We started from an antibody Fv that lay across the beta strands of its target, a DUF503 domain-containing protein from Gammaproteobacteria.

The target sequence: MHIGILTMTFALPRCDSLKEKRQRMGGLHQRYGRHPAVAVCESGARDSLTTSEWTFVVTGPSVPEVESLRSEIEDRLQRGVDGRVTEAHREML

The starting design: VH: EVQLVQSGAEVKKPGASVKVSCKASGYDFTPFLIHWVRQAPGQGLEWMGRIFPMIGIANYAQKFQGRVTMTRDTSISTAYMELSRLRSDDTAVYYCARQSLRYWGQGTLVTVSS VL: QSVLTQPPSVSEAPRQRVTISCSGSSSNFGKGKIHWYQQLPGKAPKLLIYYGMRRAAGVSDRFSGSKSGTSASLAISGLQSEDEADYYCAAQDSTTGETVFGGGTKLTVL

A model of the two together, with the target as the first chain:
Amino acid sequence: MHIGILTMTFALPRCDSLKEKRQRMGGLHQRYGRHPAVAVCESGARDSLTTSEWTFVVTGPSVPEVESLRSEIEDRLQRGVDGRVTEAHREML
Amino acid sequence: EVQLVQSGAEVKKPGASVKVSCKASGYDFTPFLIHWVRQAPGQGLEWMGRIFPMIGIANYAQKFQGRVTMTRDTSISTAYMELSRLRSDDTAVYYCARQSLRYWGQGTLVTVSS
Amino acid sequence: QSVLTQPPSVSEAPRQRVTISCSGSSSNFGKGKIHWYQQLPGKAPKLLIYYGMRRAAGVSDRFSGSKSGTSASLAISGLQSEDEADYYCAAQDSTTGETVFGGGTKLTVL
Repeated sequence: MHIGILTMTFALPRCDSLKEKRQRMGGLHQRYGRHPAVAVCESGARDSLTTSEWTFVVTGPSVPEVESLRSEIEDRLQRGVDGRVTEAHREML
Repeated sequence: EVQLVQSGAEVKKPGASVKVSCKASGYDFTPFLIHWVRQAPGQGLEWMGRIFPMIGIANYAQKFQGRVTMTRDTSISTAYMELSRLRSDDTAVYYCARQSLRYWGQGTLVTVSS
Repeated sequence: QSVLTQPPSVSEAPRQRVTISCSGSSSNFGKGKIHWYQQLPGKAPKLLIYYGMRRAAGVSDRFSGSKSGTSASLAISGLQSEDEADYYCAAQDSTTGETVFGGGTKLTVL
């Protein structure tokens, strides 16, 4: 079993409240919180209105499969989040 | 926001051990790897190893295998690096850094002299 | 051991452009996973570029990265005296899993 980590940082321009932030970011937990190979949480900048940091711990039977799932997550979130990805970091255990 | 604050400078004799701490703040400690990197005076950066705080598993550079131990205490968001059987060429600044070496501590000078 | 090779020093005049090279083996460079760090005198390293070409947030667009084969370059345009520093490339070796650094390059702005 292989484990990889993906951490993504988002800028949220013109976000005026934590309620609005939750609305813009809430789909990440709904989309990945039940995925059998993924654990997900907001891992930083919880109290910031304009920044959010999210971490995905991804498992799989091989390194290529872990890399593929992390790429899928990153690609989807770059297109699907109401915000801009400012950083995306990956590291294998 | 993200901060890694390390313990203070130490002076050690050859044969002793040193344990450097790295206290994290501004983020959730456990899902991020913590790396340890050292730099001897006038020299380049040298990777020593890393720990995954969530499960406490560490991987060490081959050069340090058998002399280094990396641990953490999740209740106080702190990582530790212990280097044993010190010799004069272990004199260096020791850094902790968060995953992908994105954020760095201020460094801890360890001087090994007789 | 340094398996990433950098020139020990480079220099260039203010407002000009300089490049710093980094070369290594295929296990270091497989998927363009080269990172670049700036270290000012007496300071901890600062991430500039990761995964070959991605700029860390808050880093000036005067810094850019490129990669070709088993070689990578950091380019700095519009050189300023504040850019005088040591610059390191780094990668995770795909065979050992270890992080390796280049030997470092001292940049002087004349």

The structures and binding effects you will meet here may be plausible, but all were computed and none measured. Numbering is sequential along each chain. Binder residues carry the label VH or VL, and unlabelled residues are the target's.

At the outset, VH Leu33 and VH Phe52 covered a hydrophobic patch at Ile5 and Leu93, while VH Phe32 rested on Thr7, Ser43 and Glu53. CDR-H3 and CDR-L2 met the strand running through Glu87, His89 and Glu91, and several basic side chains paired with target glutamates. Each variant was built on the incumbent, the best design up to that point, and compared with it.

Introducing VL Y51R was predicted to raise binding to the target. The tyrosine, in CDR-L2, had lain against Arg90 and hydrogen-bonded to its backbone. The arginine kept the packing, formed a salt bridge with Glu74 on the helix, and took over from VL Arg54 a hydrogen bond to the Ala88 backbone. These gains apparently outweighed having a positive charge close to Arg90, and this variant became the incumbent.

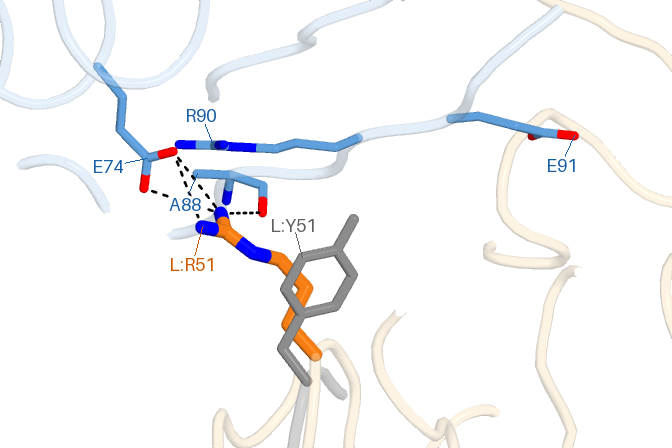
VL Y51R beside Glu74, Ala88, Arg90 and Glu91, with the old side chain gray, the new one orange and target residues blue. Here and below, any dashes link polar atoms that lie close in one sampled model; the text counts only contacts that most of the models share.

Our model estimated that VL A56F, in the same loop, greatly diminished binding. The alanine had only grazed Glu87, whereas phenylalanine packed against it. Some contacts appeared elsewhere, but VH Asp28 lost its backbone pairing with Ser43, and VH Arg50 lost its links to Glu91 and Met92. Such distant changes suggest that the bulky ring shifted the whole Fv. We kept the alanine.

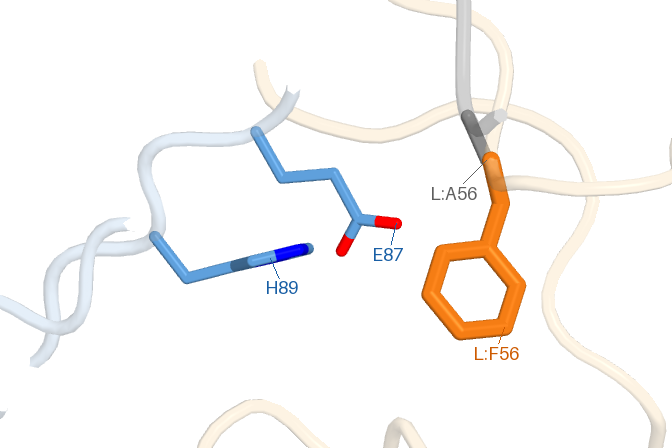
VL A56F with the target's Glu87 and His89.

Under VL Y50S, the predicted interface became much weaker. This framework tyrosine had packed on Glu87 and His89 and hydrogen-bonded to the Ala88 backbone. With serine, the complex could not be placed with confidence, so we cannot describe its contacts. Serine retains a hydroxyl but presumably lacks the reach and surface of the ring. The tyrosine stayed.

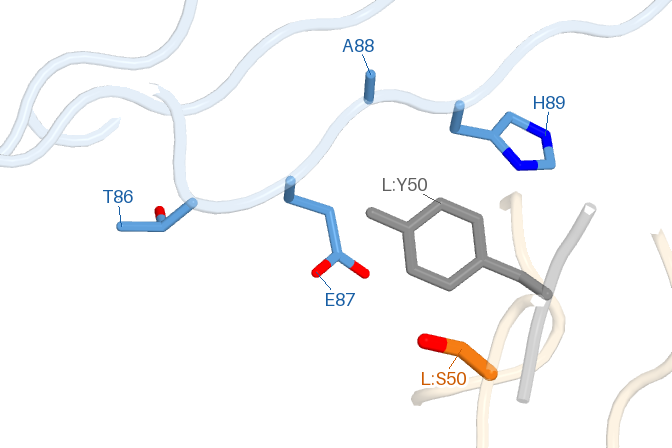
VL Y50S with the target's Thr86, Glu87, Ala88 and His89.

Introducing VL G97Y was expected to strengthen binding. The glycine in CDR-L3 had made no lasting contact, while tyrosine packed on Met92 and Leu93 and hydrogen-bonded to His2. VH Pro31 let go of Thr55, and VH Phe52 of Ile5, but covering more hydrophobic surface seems to have repaid that. The substitution was carried forward.

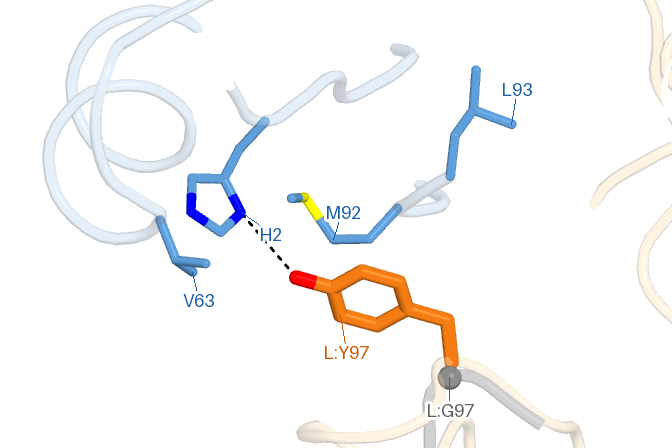
VL G97Y with the target's His2, Val63, Met92 and Leu93.

Our model estimated that the reversion VL R51Y reduced binding. Tyrosine recovered its hydrogen bond to the Arg90 backbone but gave up the Glu74 salt bridge and the bond to Ala88, while other contacts came and went. The same preference had now appeared in two backgrounds, supporting the idea that this spot favors a long cation. Arginine remained.

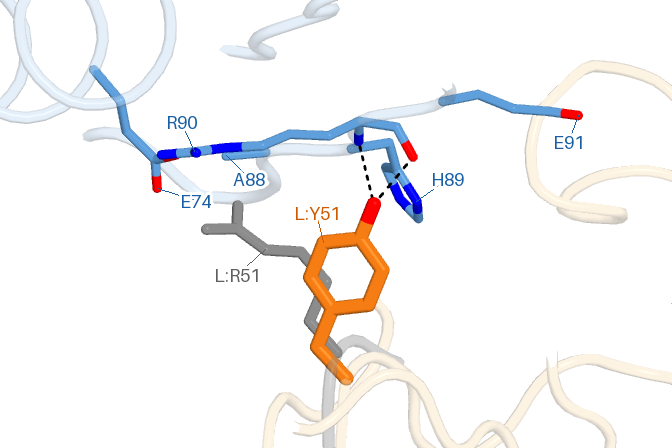
VL R51Y with the target's Glu74, Ala88, His89, Arg90 and Glu91.

Under VH F32Q, the modelled interface became stronger. Notice that this CDR-H1 phenylalanine had been sitting on three polar residues, Thr7, Ser43 and Glu53. Glutamine hydrogen-bonded to Thr7 and Thr55, and an amide probably suits those hydroxyls better than a ring does. VH Pro31 also regained Thr55, and VH Phe52 packed on Ile5 and Val57, although contacts with Arg90 and Met92 lapsed elsewhere. This became the incumbent.

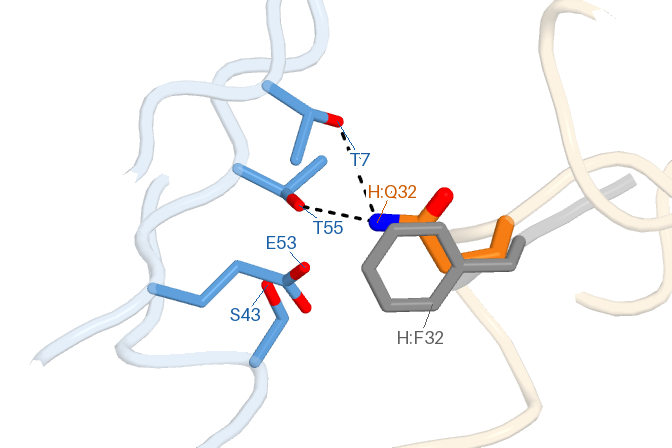
VH F32Q with the target's Thr7, Ser43, Glu53 and Thr55.

Introducing VL A56T was predicted to leave binding essentially intact. Threonine packed on Glu87, which alanine had merely brushed, and nothing else changed. A modest side chain seemed to fit here without adding much, so the incumbent stood.

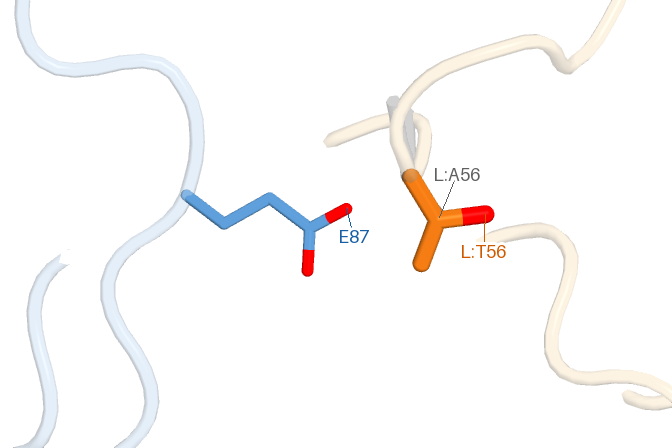
VL A56T with the target's Glu87.

Our model estimated that VH Y27A made little difference to binding. Tyrosine and alanine alike only skimmed Ser43, Gly44 and Glu53 from CDR-H1. Contacts shuffled in CDR-H3, where VH Arg98 lost its salt bridge with Glu53, but the ring itself appeared to offer the target little. The substitution was not adopted.

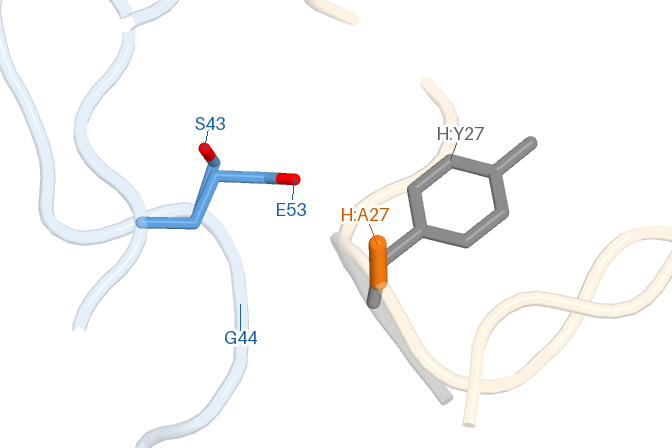
VH Y27A with the target's Ser43, Gly44 and Glu53.

Under VH R102Y + VL R51W + VL A57K, the computed interface became far weaker. VH Tyr102, in CDR-H3, still packed on Glu87 and His89, but a hydrogen bond replaced the salt bridge to Glu87. VL Trp51 kept the packing on Arg90 while losing Glu74 and Ala88. VL Lys57 hardly reached Glu87, where alanine had packed and made a backbone hydrogen bond. Losing two salt bridges and those hydrogen bonds plausibly explains the drop, though we cannot divide the blame. All three were discarded.

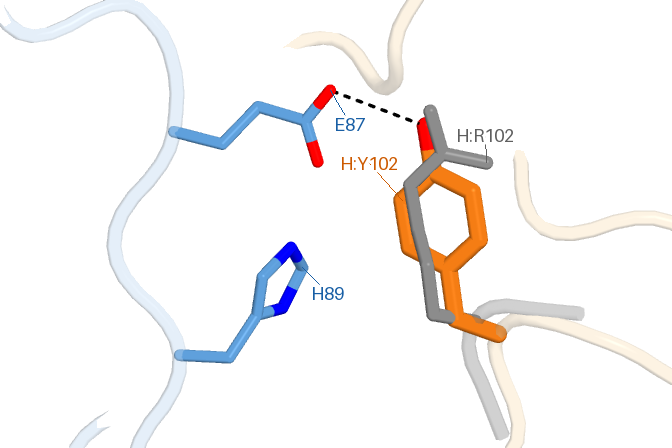
VH R102Y with the target's Glu87 and His89.

Introducing VH D28T + VH Q99L + VL A56P was predicted to improve binding. VH Thr28 preserved the backbone pairing with Ser43 but gave up the aspartate's salt bridge to Arg46. In CDR-H3, VH Leu99 packed on Thr7 and His89, where glutamine had packed on Ile5 and hydrogen-bonded to Thr7. VL Pro56, like alanine, scarcely met Glu87. Among other shifts, VH Gln32 traded its bond to Thr7 for one to Glu53, and VH Phe52 reached Ile3. Better packing may have been responsible, but no substitution was tested alone. All three entered the incumbent.

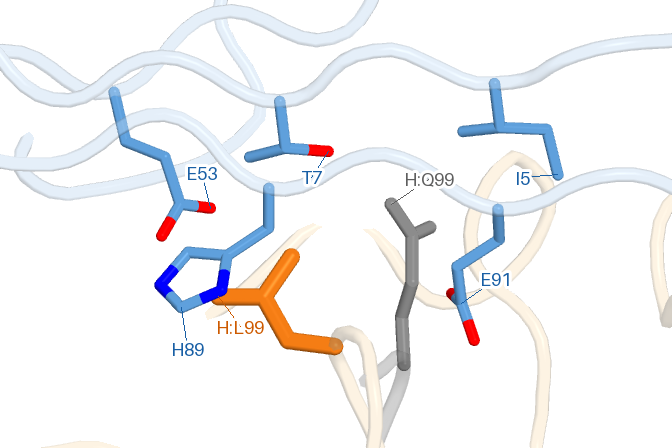
VH Q99L with the target's Ile5, Thr7, Glu53, His89 and Glu91.

Our model estimated that VH S100A left binding about where it was. This CDR-H3 position lost its hydrogen bond to the Arg90 backbone, yet still packed on Glu91 and bonded to it through its own backbone. The hydroxyl therefore looked dispensable, but with nothing gained, serine stayed.

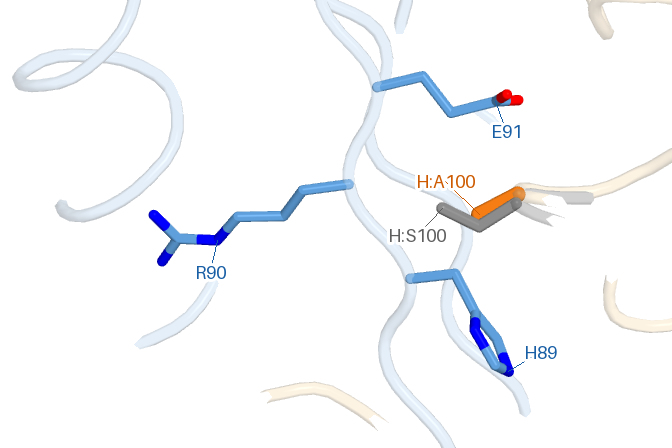
VH S100A with the target's His89, Arg90 and Glu91.

Under VH Y27L + VH L33A + VL P56Q, the predicted interface weakened sharply. VH Leu27 lost the tyrosine's faint contacts, and neighboring VH Thr28 came away from Ser43. VH Ala33, in CDR-H1, was barely in reach of Glu91, whereas leucine had packed on Ile5, Glu91 and Leu93. VL Gln56 gained hydrogen bonds to Glu87 and His89. Uncovering the hydrophobic patch is a likely cause, although the substitutions were not separated. The incumbent held.

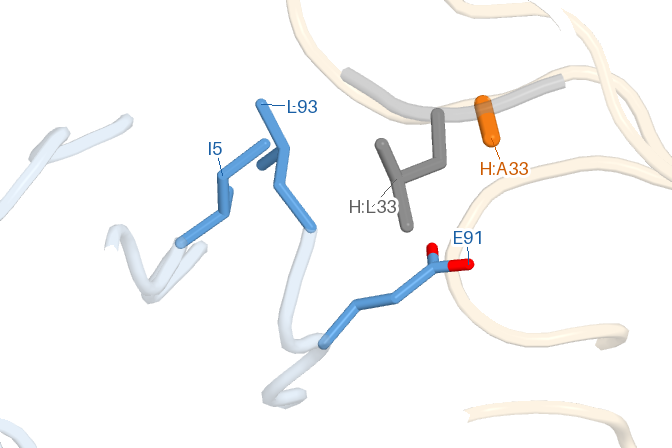
VH L33A with the target's Ile5, Glu91 and Leu93.

Introducing VH F52H was expected to lower binding. From CDR-H2, phenylalanine had spanned Ile3, Ile5, Val57 and Leu93, and histidine retained only Leu93. A smaller, more polar ring is probably a poor match for these aliphatic side chains, and a new contact between VH Pro31 and Cys41 did not make up for it. We kept phenylalanine.

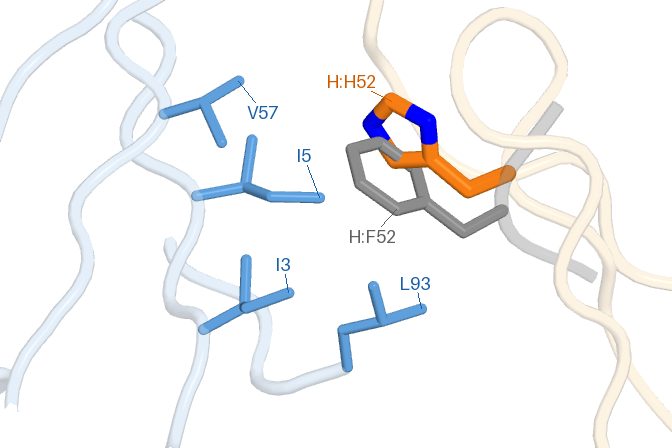
VH F52H with the target's Ile3, Ile5, Val57 and Leu93.

Our model estimated that VL K33R did not appreciably change binding. Arginine formed a salt bridge from CDR-L1 to Glu67, which the lysine by then only brushed. That added contact does not explain the flat result, though nearby VL Lys31 already paired with Glu67 in the incumbent. Lysine was retained.

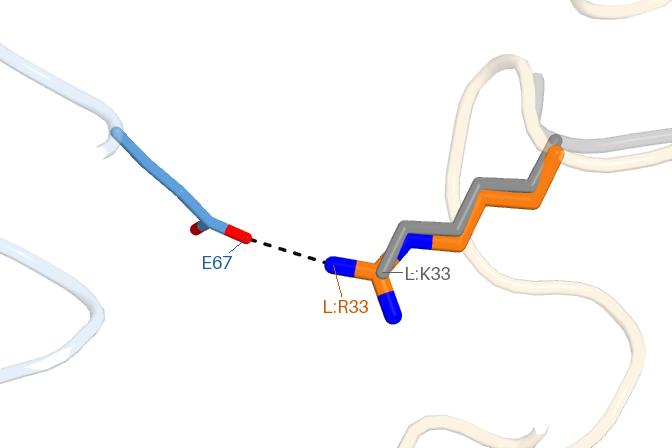
VL K33R with the target's Glu67.

Under VH Y27F + VH S100D + VL Y50S, the modelled interface became weaker. VH Phe27 remained peripheral. VH Asp100 kept its backbone bond to Glu91, but lost the bond to Arg90 and put a negative charge beside that glutamate. VL Ser50 had no stable contact where tyrosine had engaged Glu87, Ala88 and His89, and VL Arg51 lost Ala88 too. The missing tyrosine had been costly on its own earlier, and charge repulsion may have contributed. None of these was kept.

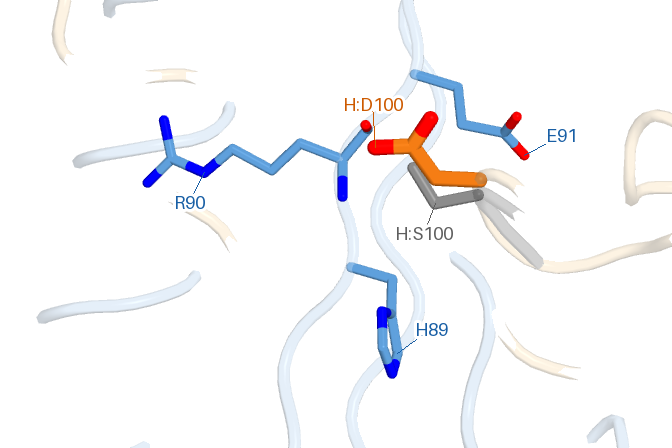
VH S100D with the target's His89, Arg90 and Glu91.

The best design overall thus carried VH D28T + F32Q + Q99L and VL Y51R + A56P + G97Y. It was predicted to bind far better than the start, with a confidently modelled interface.

Its sequence: VH: EVQLVQSGAEVKKPGASVKVSCKASGYTFTPQLIHWVRQAPGQGLEWMGRIFPMIGIANYAQKFQGRVTMTRDTSISTAYMELSRLRSDDTAVYYCARLSLRYWGQGTLVTVSS VL: QSVLTQPPSVSEAPRQRVTISCSGSSSNFGKGKIHWYQQLPGKAPKLLIYRGMRRPAGVSDRFSGSKSGTSASLAISGLQSEDEADYYCAAQDSTTYETVFGGGTKLTVL

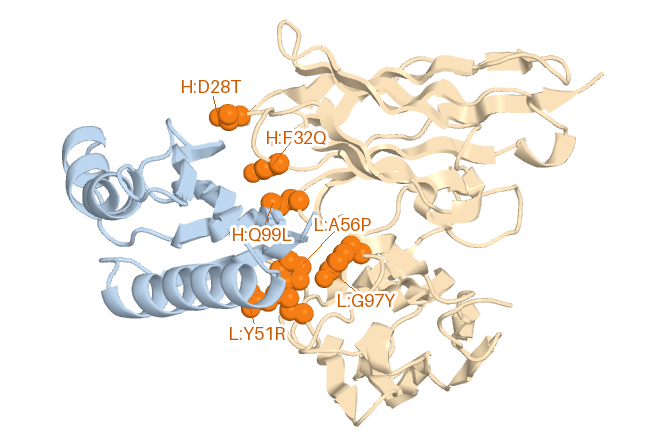
The whole final complex, with the target pale blue, the binder pale orange and side chains that differ from the start as orange spheres.

So what does this target want? The predictions favor hydrophobic cover over Ile3, Ile5, Val57 and Leu93, supplied by VH Phe52 and probably VH Leu33, with VL Tyr97 extending it to Met92. They favor a hydrogen-bonding side chain, VH Gln32, against Ser43, Glu53 and Thr55. Along Glu87 to Arg90, they favor the ring of VL Tyr50 and an arginine at VL 51 that reaches both Glu74 and the Ala88 backbone. VH Arg102 at Glu87, VH Leu99 at Thr7 and His89, and the backbone bonds to Ser43 and Glu91 also look worth keeping, on less direct evidence.

The predictions argue against shrinking VL Tyr50, making VH 52 more polar or putting a bulky ring at VL 56, and more tentatively against an acid beside Glu91. Extra contacts at Glu67 or Glu87 did not suffice by themselves. What the predictions favored was chemistry matched to each patch, with the rest of the interface still in place.